# Designing a minibinder for an Alphaproteobacteria protease

The target is a protease from Alphaproteobacteria.

Target sequence: MSESNLPIAIVAAAGFIEQSLTNTQKTLIAAGLPYHVITPEGALVQGWHEESWGHHFMADKKLADVISADYCGLILLDGPNCADSLTDNAHAKRLVKAAMDSAKPVLAINDAIRMLIAAEVASGRRIAAPEALQSDLMRDGAELVDNEPLVIDGALVTATAEAAGPLRLEAFLGLVASGSVPQAA

Starting binder: GYTWAEAARALLRILPEMPQTERARVLAAMGKAGGLELLRRVAAGDEELRRAVASSPESRDLKDGMRLIAQYAYVMDGERELFEFFNRN

A model of the two together, with the target as the first chain:
Amino acid sequence: MSESNLPIAIVAAAGFIEQSLTNTQKTLIAAGLPYHVITPEGALVQGWHEESWGHHFMADKKLADVISADYCGLILLDGPNCADSLTDNAHAKRLVKAAMDSAKPVLAINDAIRMLIAAEVASGRRIAAPEALQSDLMRDGAELVDNEPLVIDGALVTATAEAAGPLRLEAFLGLVASGSVPQAA
Amino acid sequence: GYTWAEAARALLRILPEMPQTERARVLAAMGKAGGLELLRRVAAGDEELRRAVASSPESRDLKDGMRLIAQYAYVMDGERELFEFFNRN
Repeated sequence: MSESNLPIAIVAAAGFIEQSLTNTQKTLIAAGLPYHVITPEGALVQGWHEESWGHHFMADKKLADVISADYCGLILLDGPNCADSLTDNAHAKRLVKAAMDSAKPVLAINDAIRMLIAAEVASGRRIAAPEALQSDLMRDGAELVDNEPLVIDGALVTATAEAAGPLRLEAFLGLVASGSVPQAA
Repeated sequence: GYTWAEAARALLRILPEMPQTERARVLAAMGKAGGLELLRRVAAGDEELRRAVASSPESRDLKDGMRLIAQYAYVMDGERELFEFFNRN
């Protein structure tokens, strides 16, 4: 009924970059957009701040308890340790694959682009590729967009560390808003 | 009105029952409406306020409420020092 009432899914595992979450939460709160912070295992998830482990943040749902159909878009937070955890999580791979297969907006930030590889959804996509992932993405059949830190390919937004945080989130939210409103000719 | 202790206690009772977006808005508003100043005074060692918090029959619930407010002050205003102070202990 209310197509604009579905929350945005923000997926965070231990080691997520703290500022990526706080900037996302601030923007969504200011816009009145509902969201869930979704973690692999519990009510708290530990962030990464600058060069070390940071502090625990409140989470709303566990990965095992969510399905793509309940969300209007998916944000995969950056952080090498976060990505390590998510790529090993069958529920995370299933969530990403379901979102991609249904063409829901997906934002994959830097290290989180590994989830597109792990979920086997990178083939044929135009992707902003961190240098460390370029070989793996080419092997999977992705089209790497040279020197572009932020790439929009249909409903998929990918960003490297060089992309300004506001720009990547703005691109993603633009796709969410388009999916909630009929496109006028 | 309520003291900060009474306000935090009341909010801690109802926050789990609120929809997430409304919960986040309430905590963000507390950070702006003077909650941040309260947190700064406690962190700065305001002895009278610290004593009032410690002597409350519900001092654990108040401490937990201050931790949640500090988290959302970090989210909304970038106040990580308060977040660290209230989340390490």

All structures and binding effects here come from computation, not experiment.

## Trial 1

What happens when the binder changes from Q to Y at position 71 and Y to I at position 72?

The pair is predicted to diminish binding, so the starting design remains the current lead. Neither version has a reliable placement on the target, leaving no contacts to explain these helix 5 changes.

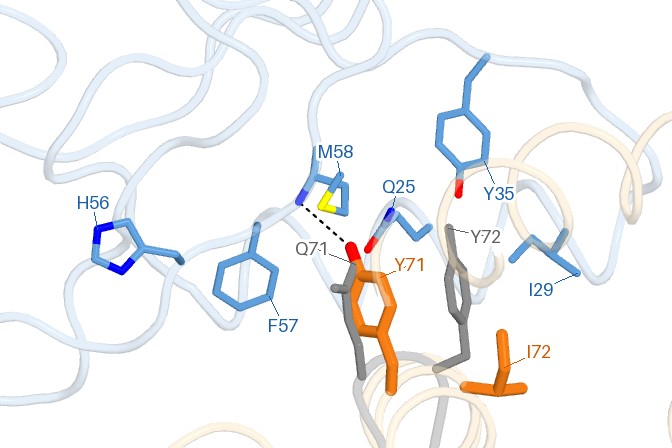
Q to Y at 71 and Y to I at 72, old side chains gray and new ones orange, with target residues including Q25, I29 and F57 in blue. Throughout, dashed lines are the polar contacts of just the one model drawn; a bond that most other predictions lack is treated as absent in the text.

## Trial 2

How does T to M at position 21, in helix 2, fare?

Predicted binding is about the same, and T21 stays. With either side chain, the binder's placement is uncertain.

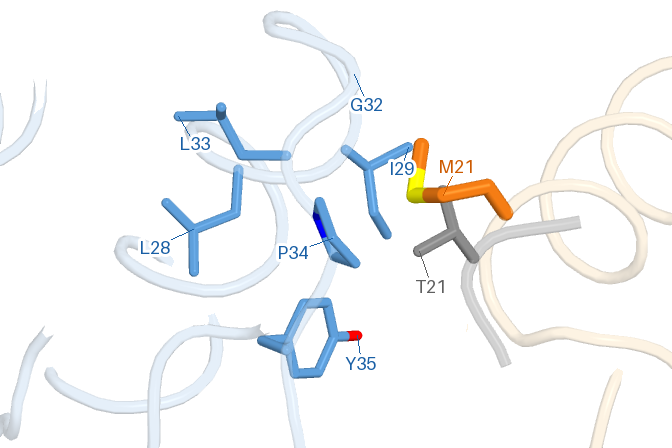
T to M at 21, with target I29, P34 and Y35.

## Trial 3

What follows from V to T at position 75 and F to D at position 83?

Together they are predicted to diminish binding and are dropped. Both make hydrophobic positions polar, in helices 5 and 6 respectively, but without a dependable complex or separate tests, neither can be blamed.

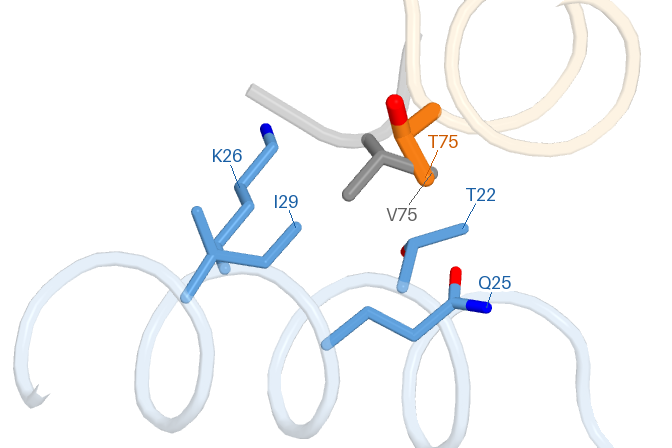
V to T at 75, with target T22, Q25, K26 and I29.

## Trial 4

What about V to F at position 75 with E to H at position 84?

This pair is also predicted to diminish binding and is set aside. Helix 5 gains a bulky ring and helix 6 loses a negative charge, but the complex is too uncertain to show which matters.

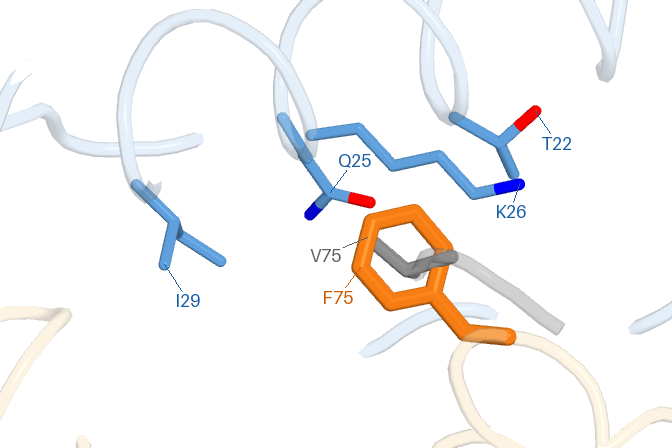
V to F at 75, with target T22, Q25, K26 and I29.

## Trial 5

What does T to W at position 21 do?

It leaves predicted binding roughly unchanged. The large aromatic ring settles the binder's placement no better than methionine does, and the starting design is still the current lead.

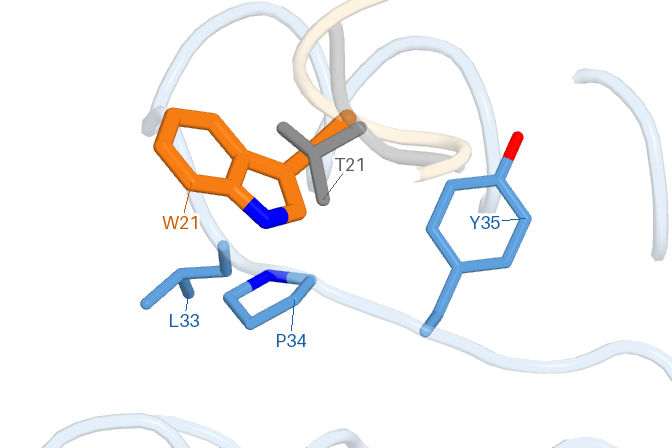
T to W at 21, with target L33, P34 and Y35.

## Trial 6

How does the design respond to D to N at position 64, in helix 5?

The change is predicted to boost binding and enters the current lead. The binder now has a credible placement, although its N64 makes no lasting target contact. Removing a negative charge may help indirectly, but the contacts do not establish why.

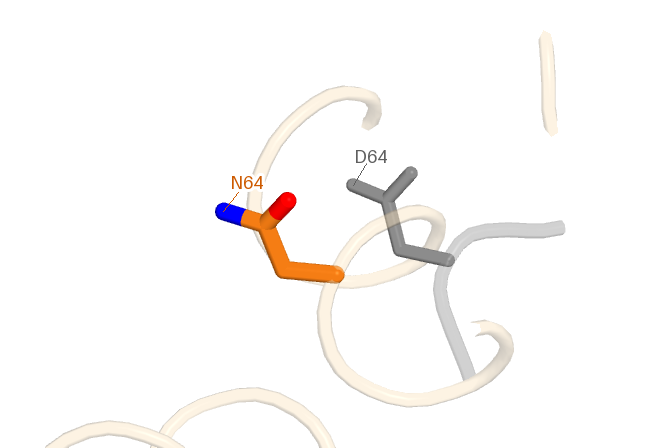
D to N at 64, with no target residue close enough to draw.

## Trial 7

What comes of R to N at position 23, in helix 2?

Binding is predicted to diminish, so R23 stays. In the current lead it forms a salt bridge with target D60. The shorter, neutral asparagine cannot supply that pairing, and the placement becomes uncertain again, suggesting that the bridge helps orient the binder.

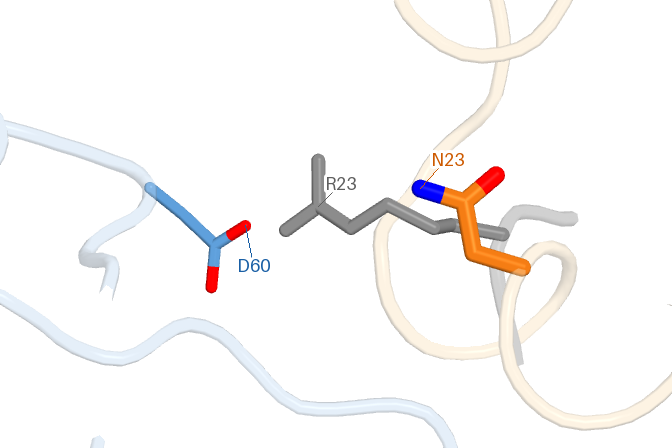
R to N at 23, with target D60.

## Trial 8

What is the effect of D to P at position 61, in helix 5?

Proline is predicted to boost binding and is carried forward. Neither residue touches the target consistently, so contacts offer no explanation. A more constrained backbone or the removal of another negative charge could contribute.

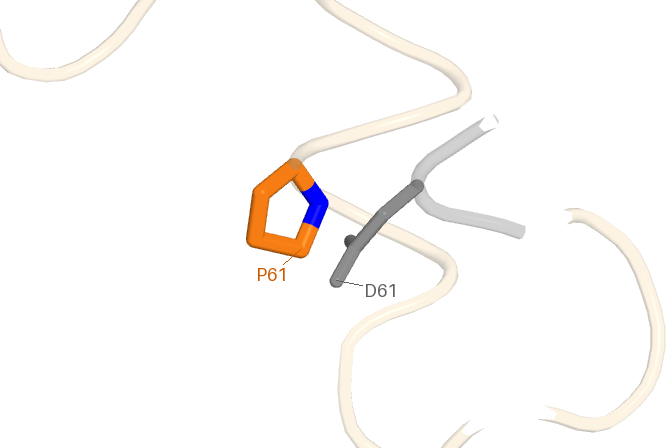
D to P at 61, with no target residue close enough to draw.

## Trial 9

How does R to Y at position 80, in helix 6, turn out?

It is predicted to boost binding and joins the current lead. Binder R80 forms a salt bridge with target E18 and both hydrogen-bonds to and rests against target H49. Tyrosine instead engages target H55 through packing and a hydrogen bond, a natural match for a ring bearing a hydroxyl.

Nearby, binder N87 gains a backbone-to-backbone hydrogen bond with target H56, while binder R88 bonds to the backbone of target W53 and lies against G54. These gains apparently outweigh the loss of the arginine's contacts, of binder Y74's contacts with target E18 and F57, and of binder M76's backbone hydrogen bond to target K26.

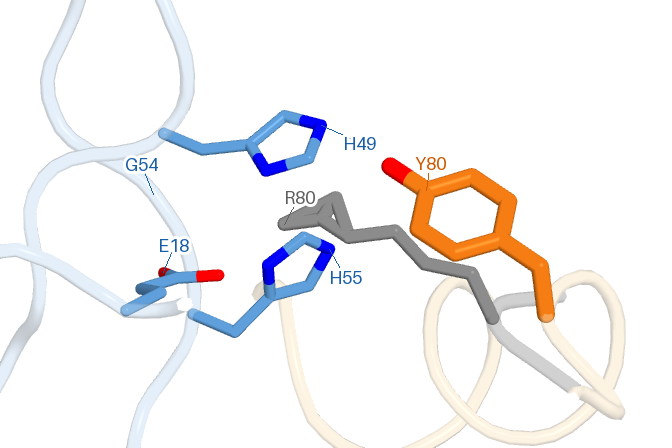
R to Y at 80, with target E18, H49, G54 and H55.

## Trial 10

What results from A to I at position 24 and G to R at position 35?

The two are predicted to boost binding, and both are kept. In helix 2, alanine only grazes target I29, whereas isoleucine reaches far enough for hydrophobic packing. Binder Q20 also settles against target D60. Binder R35, in helix 3, has no persistent target contact, so I24 is the likelier contributor, though neither change is tested alone.

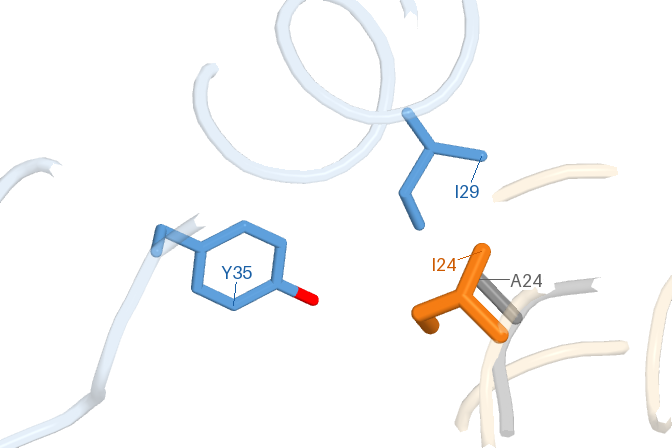
A to I at 24, with target I29 and Y35.

## Trial 11

What happens with V to Q at position 75?

Glutamine is predicted to diminish binding, and valine stays. Binder V75 nestles among T22, Q25 and K26 on a target helix, while glutamine keeps only T22. Binder R67, Y72 and Y74 also lose their packing against target M58, I29 and T22, respectively. A compact nonpolar side chain seems to fit here better than a long polar one.

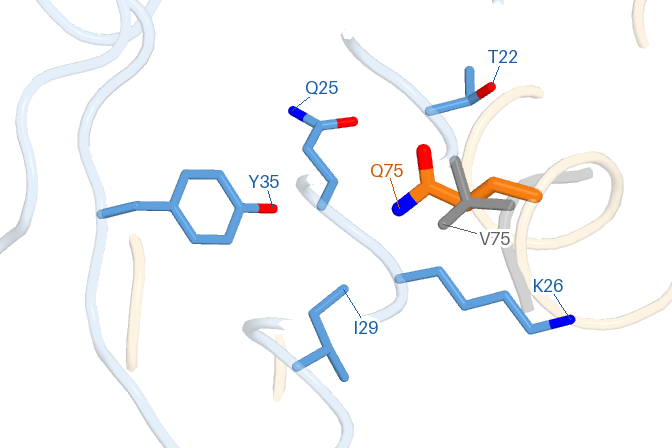
V to Q at 75, with target T22, Q25 and K26.

## Trial 12

How does N to M at position 64 compare with the current lead?

Predicted binding diminishes, so N64 is retained. By now the asparagine rests against target M58, and methionine touches both M58 and target L44. However, binder R67 loses its contact with M58, and binder N87 loses its backbone-to-backbone bond with target H56. The extra hydrophobic contact apparently costs more elsewhere than it returns.

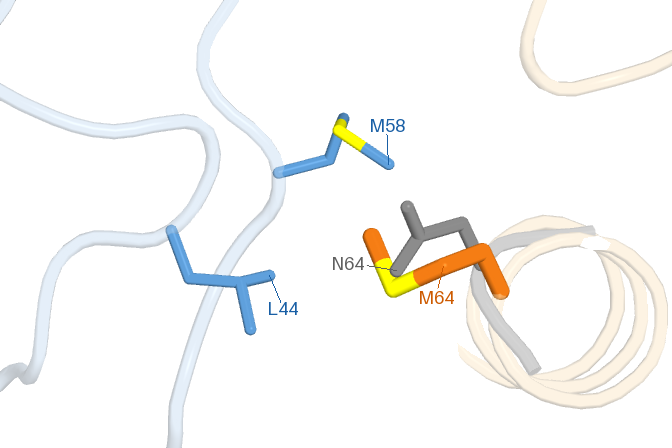
N to M at 64, with target L44 and M58.

## Trial 13

What does Y to G at position 72 do?

It is predicted to diminish binding sharply and is discarded. The tyrosine lies against target I29, a contact glycine has no side chain to make. Binder Q71 loses its hydrogen bond to target Q25, and binder R67 and M76 lose packing with target M58 and K26, respectively. Glycine's flexibility may also loosen helix 5, which would explain such widespread losses.

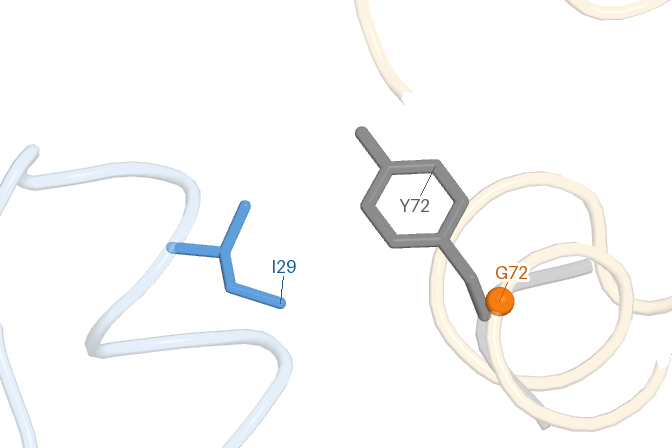
Y to G at 72, with target I29.

## Trial 14

What follows from E to M at position 84?

Binding is predicted to diminish greatly, so E84 stays. Glutamate hydrogen-bonds to target H55, whereas methionine merely leans on it. Binder N87 also loses a hydrogen bond to the backbone of target H56, and a new one from binder Y80 to target H49 does not compensate. The target's H55 appears to favor a polar partner at this position.

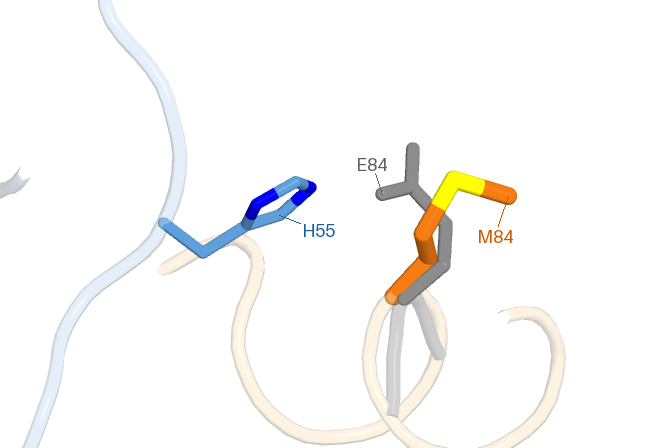
E to M at 84, with target H55.

## Trial 15

How do L to G at position 68 and E to N at position 84 fare together?

Predicted binding holds about steady, and neither change is adopted. Asparagine preserves the hydrogen bond to target H55, suggesting that this bond matters more than the charge. In helix 5, glycine gives up most of leucine's contact with target M58. That loss seems tolerable, although the two changes could offset each other.

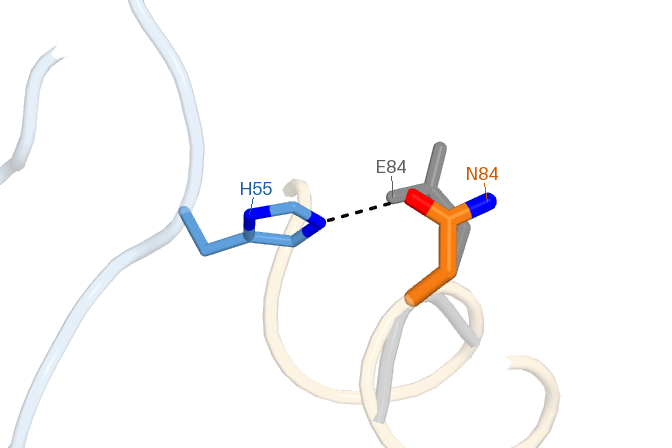
E to N at 84, with target H55.

## Trial 16

What is the effect of M to L at position 30, in helix 2?

There is little difference in predicted binding, and the current lead stands. Both residues are hydrophobic and neither maintains contact with the target, which plausibly explains the tolerance.

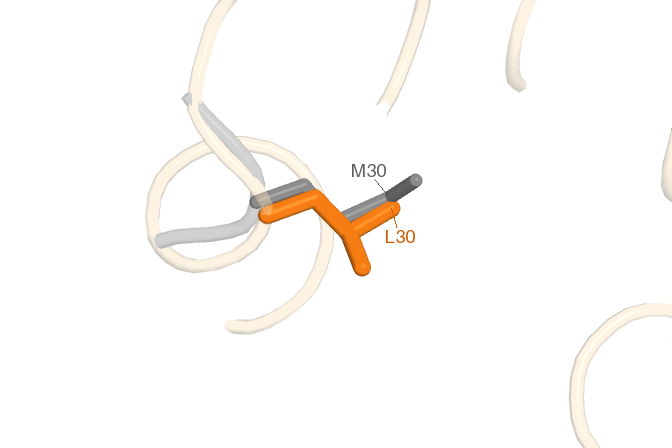
M to L at 30, with no target residue close enough to draw.

## Trial 17

What comes of F to L at position 83, in helix 6?

Leucine is predicted to diminish binding severely and is not kept. Phenylalanine touches both H55 and F57 of the target, while leucine reaches only H55. The hydrogen bonds from binder Q71 to target Q25 and from binder E84 to target H55 disappear too.

Binder Y74 gains contacts with target E18 and H55, and binder Q20 trades packing for a hydrogen bond at target D60, but these do not make up the difference. The broad aromatic ring seems important for spanning the two target residues.

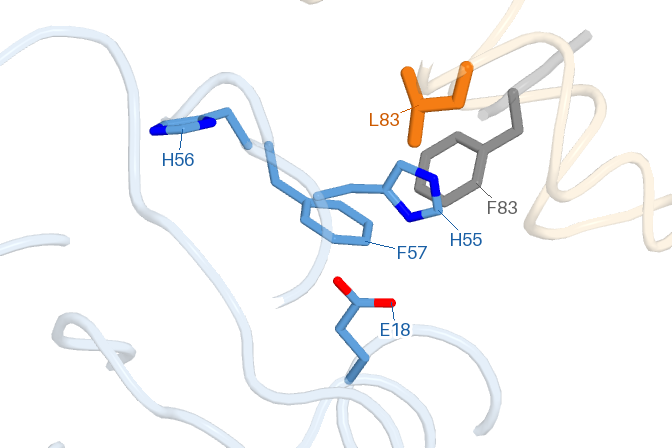
F to L at 83, with target E18, H55, H56 and F57.

## The best design and what the target favors

The best design comes from trial 10 and is predicted to bind far better than the start. It carries A to I at position 24, G to R at 35, D to P at 61, D to N at 64 and R to Y at 80.

Final sequence: GYTWAEAARALLRILPEMPQTERIRVLAAMGKAGRLELLRRVAAGDEELRRAVASSPESRPLKNGMRLIAQYAYVMDGEYELFEFFNRN

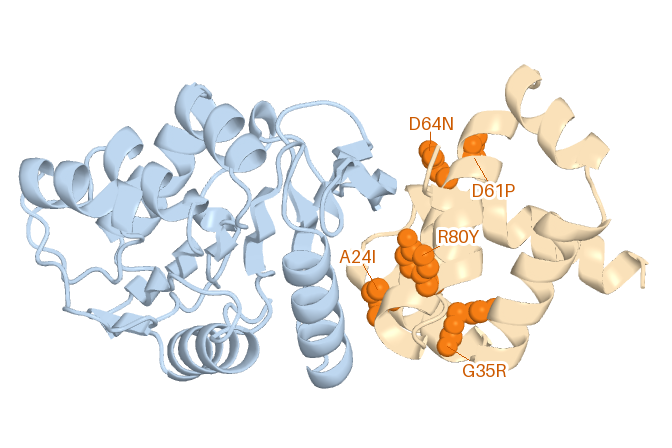
The whole final complex, with the target pale blue, the binder pale orange and side chains that differ from the start as orange spheres.

Along the target strand from W53 to M58, the predictions favor aromatic packing combined with hydrogen bonds. Binder F83 spans target H55 and F57, while binder Y80 and a polar residue at 84, glutamate or possibly asparagine, bond to H55. Binder N87 and R88 hold the strand's backbone, and binder N64, R67 and L68 gather around target M58.

Against the target helix from T22 to I29, they favor close hydrophobic packing from a compact V75, an aromatic Y72, M76 and probably I24, with binder Q71 hydrogen-bonding to target Q25. At target D60, they favor the long, positively charged R23 of the binder. Away from direct contact, proline is preferred to aspartate at binder position 61.

The predictions argue most strongly against glycine at binder position 72, leucine at 83 and methionine at 84, and also against asparagine at 23, methionine at 64 and glutamine at 75. A new contact is best weighed against what the rest of the modelled interface loses.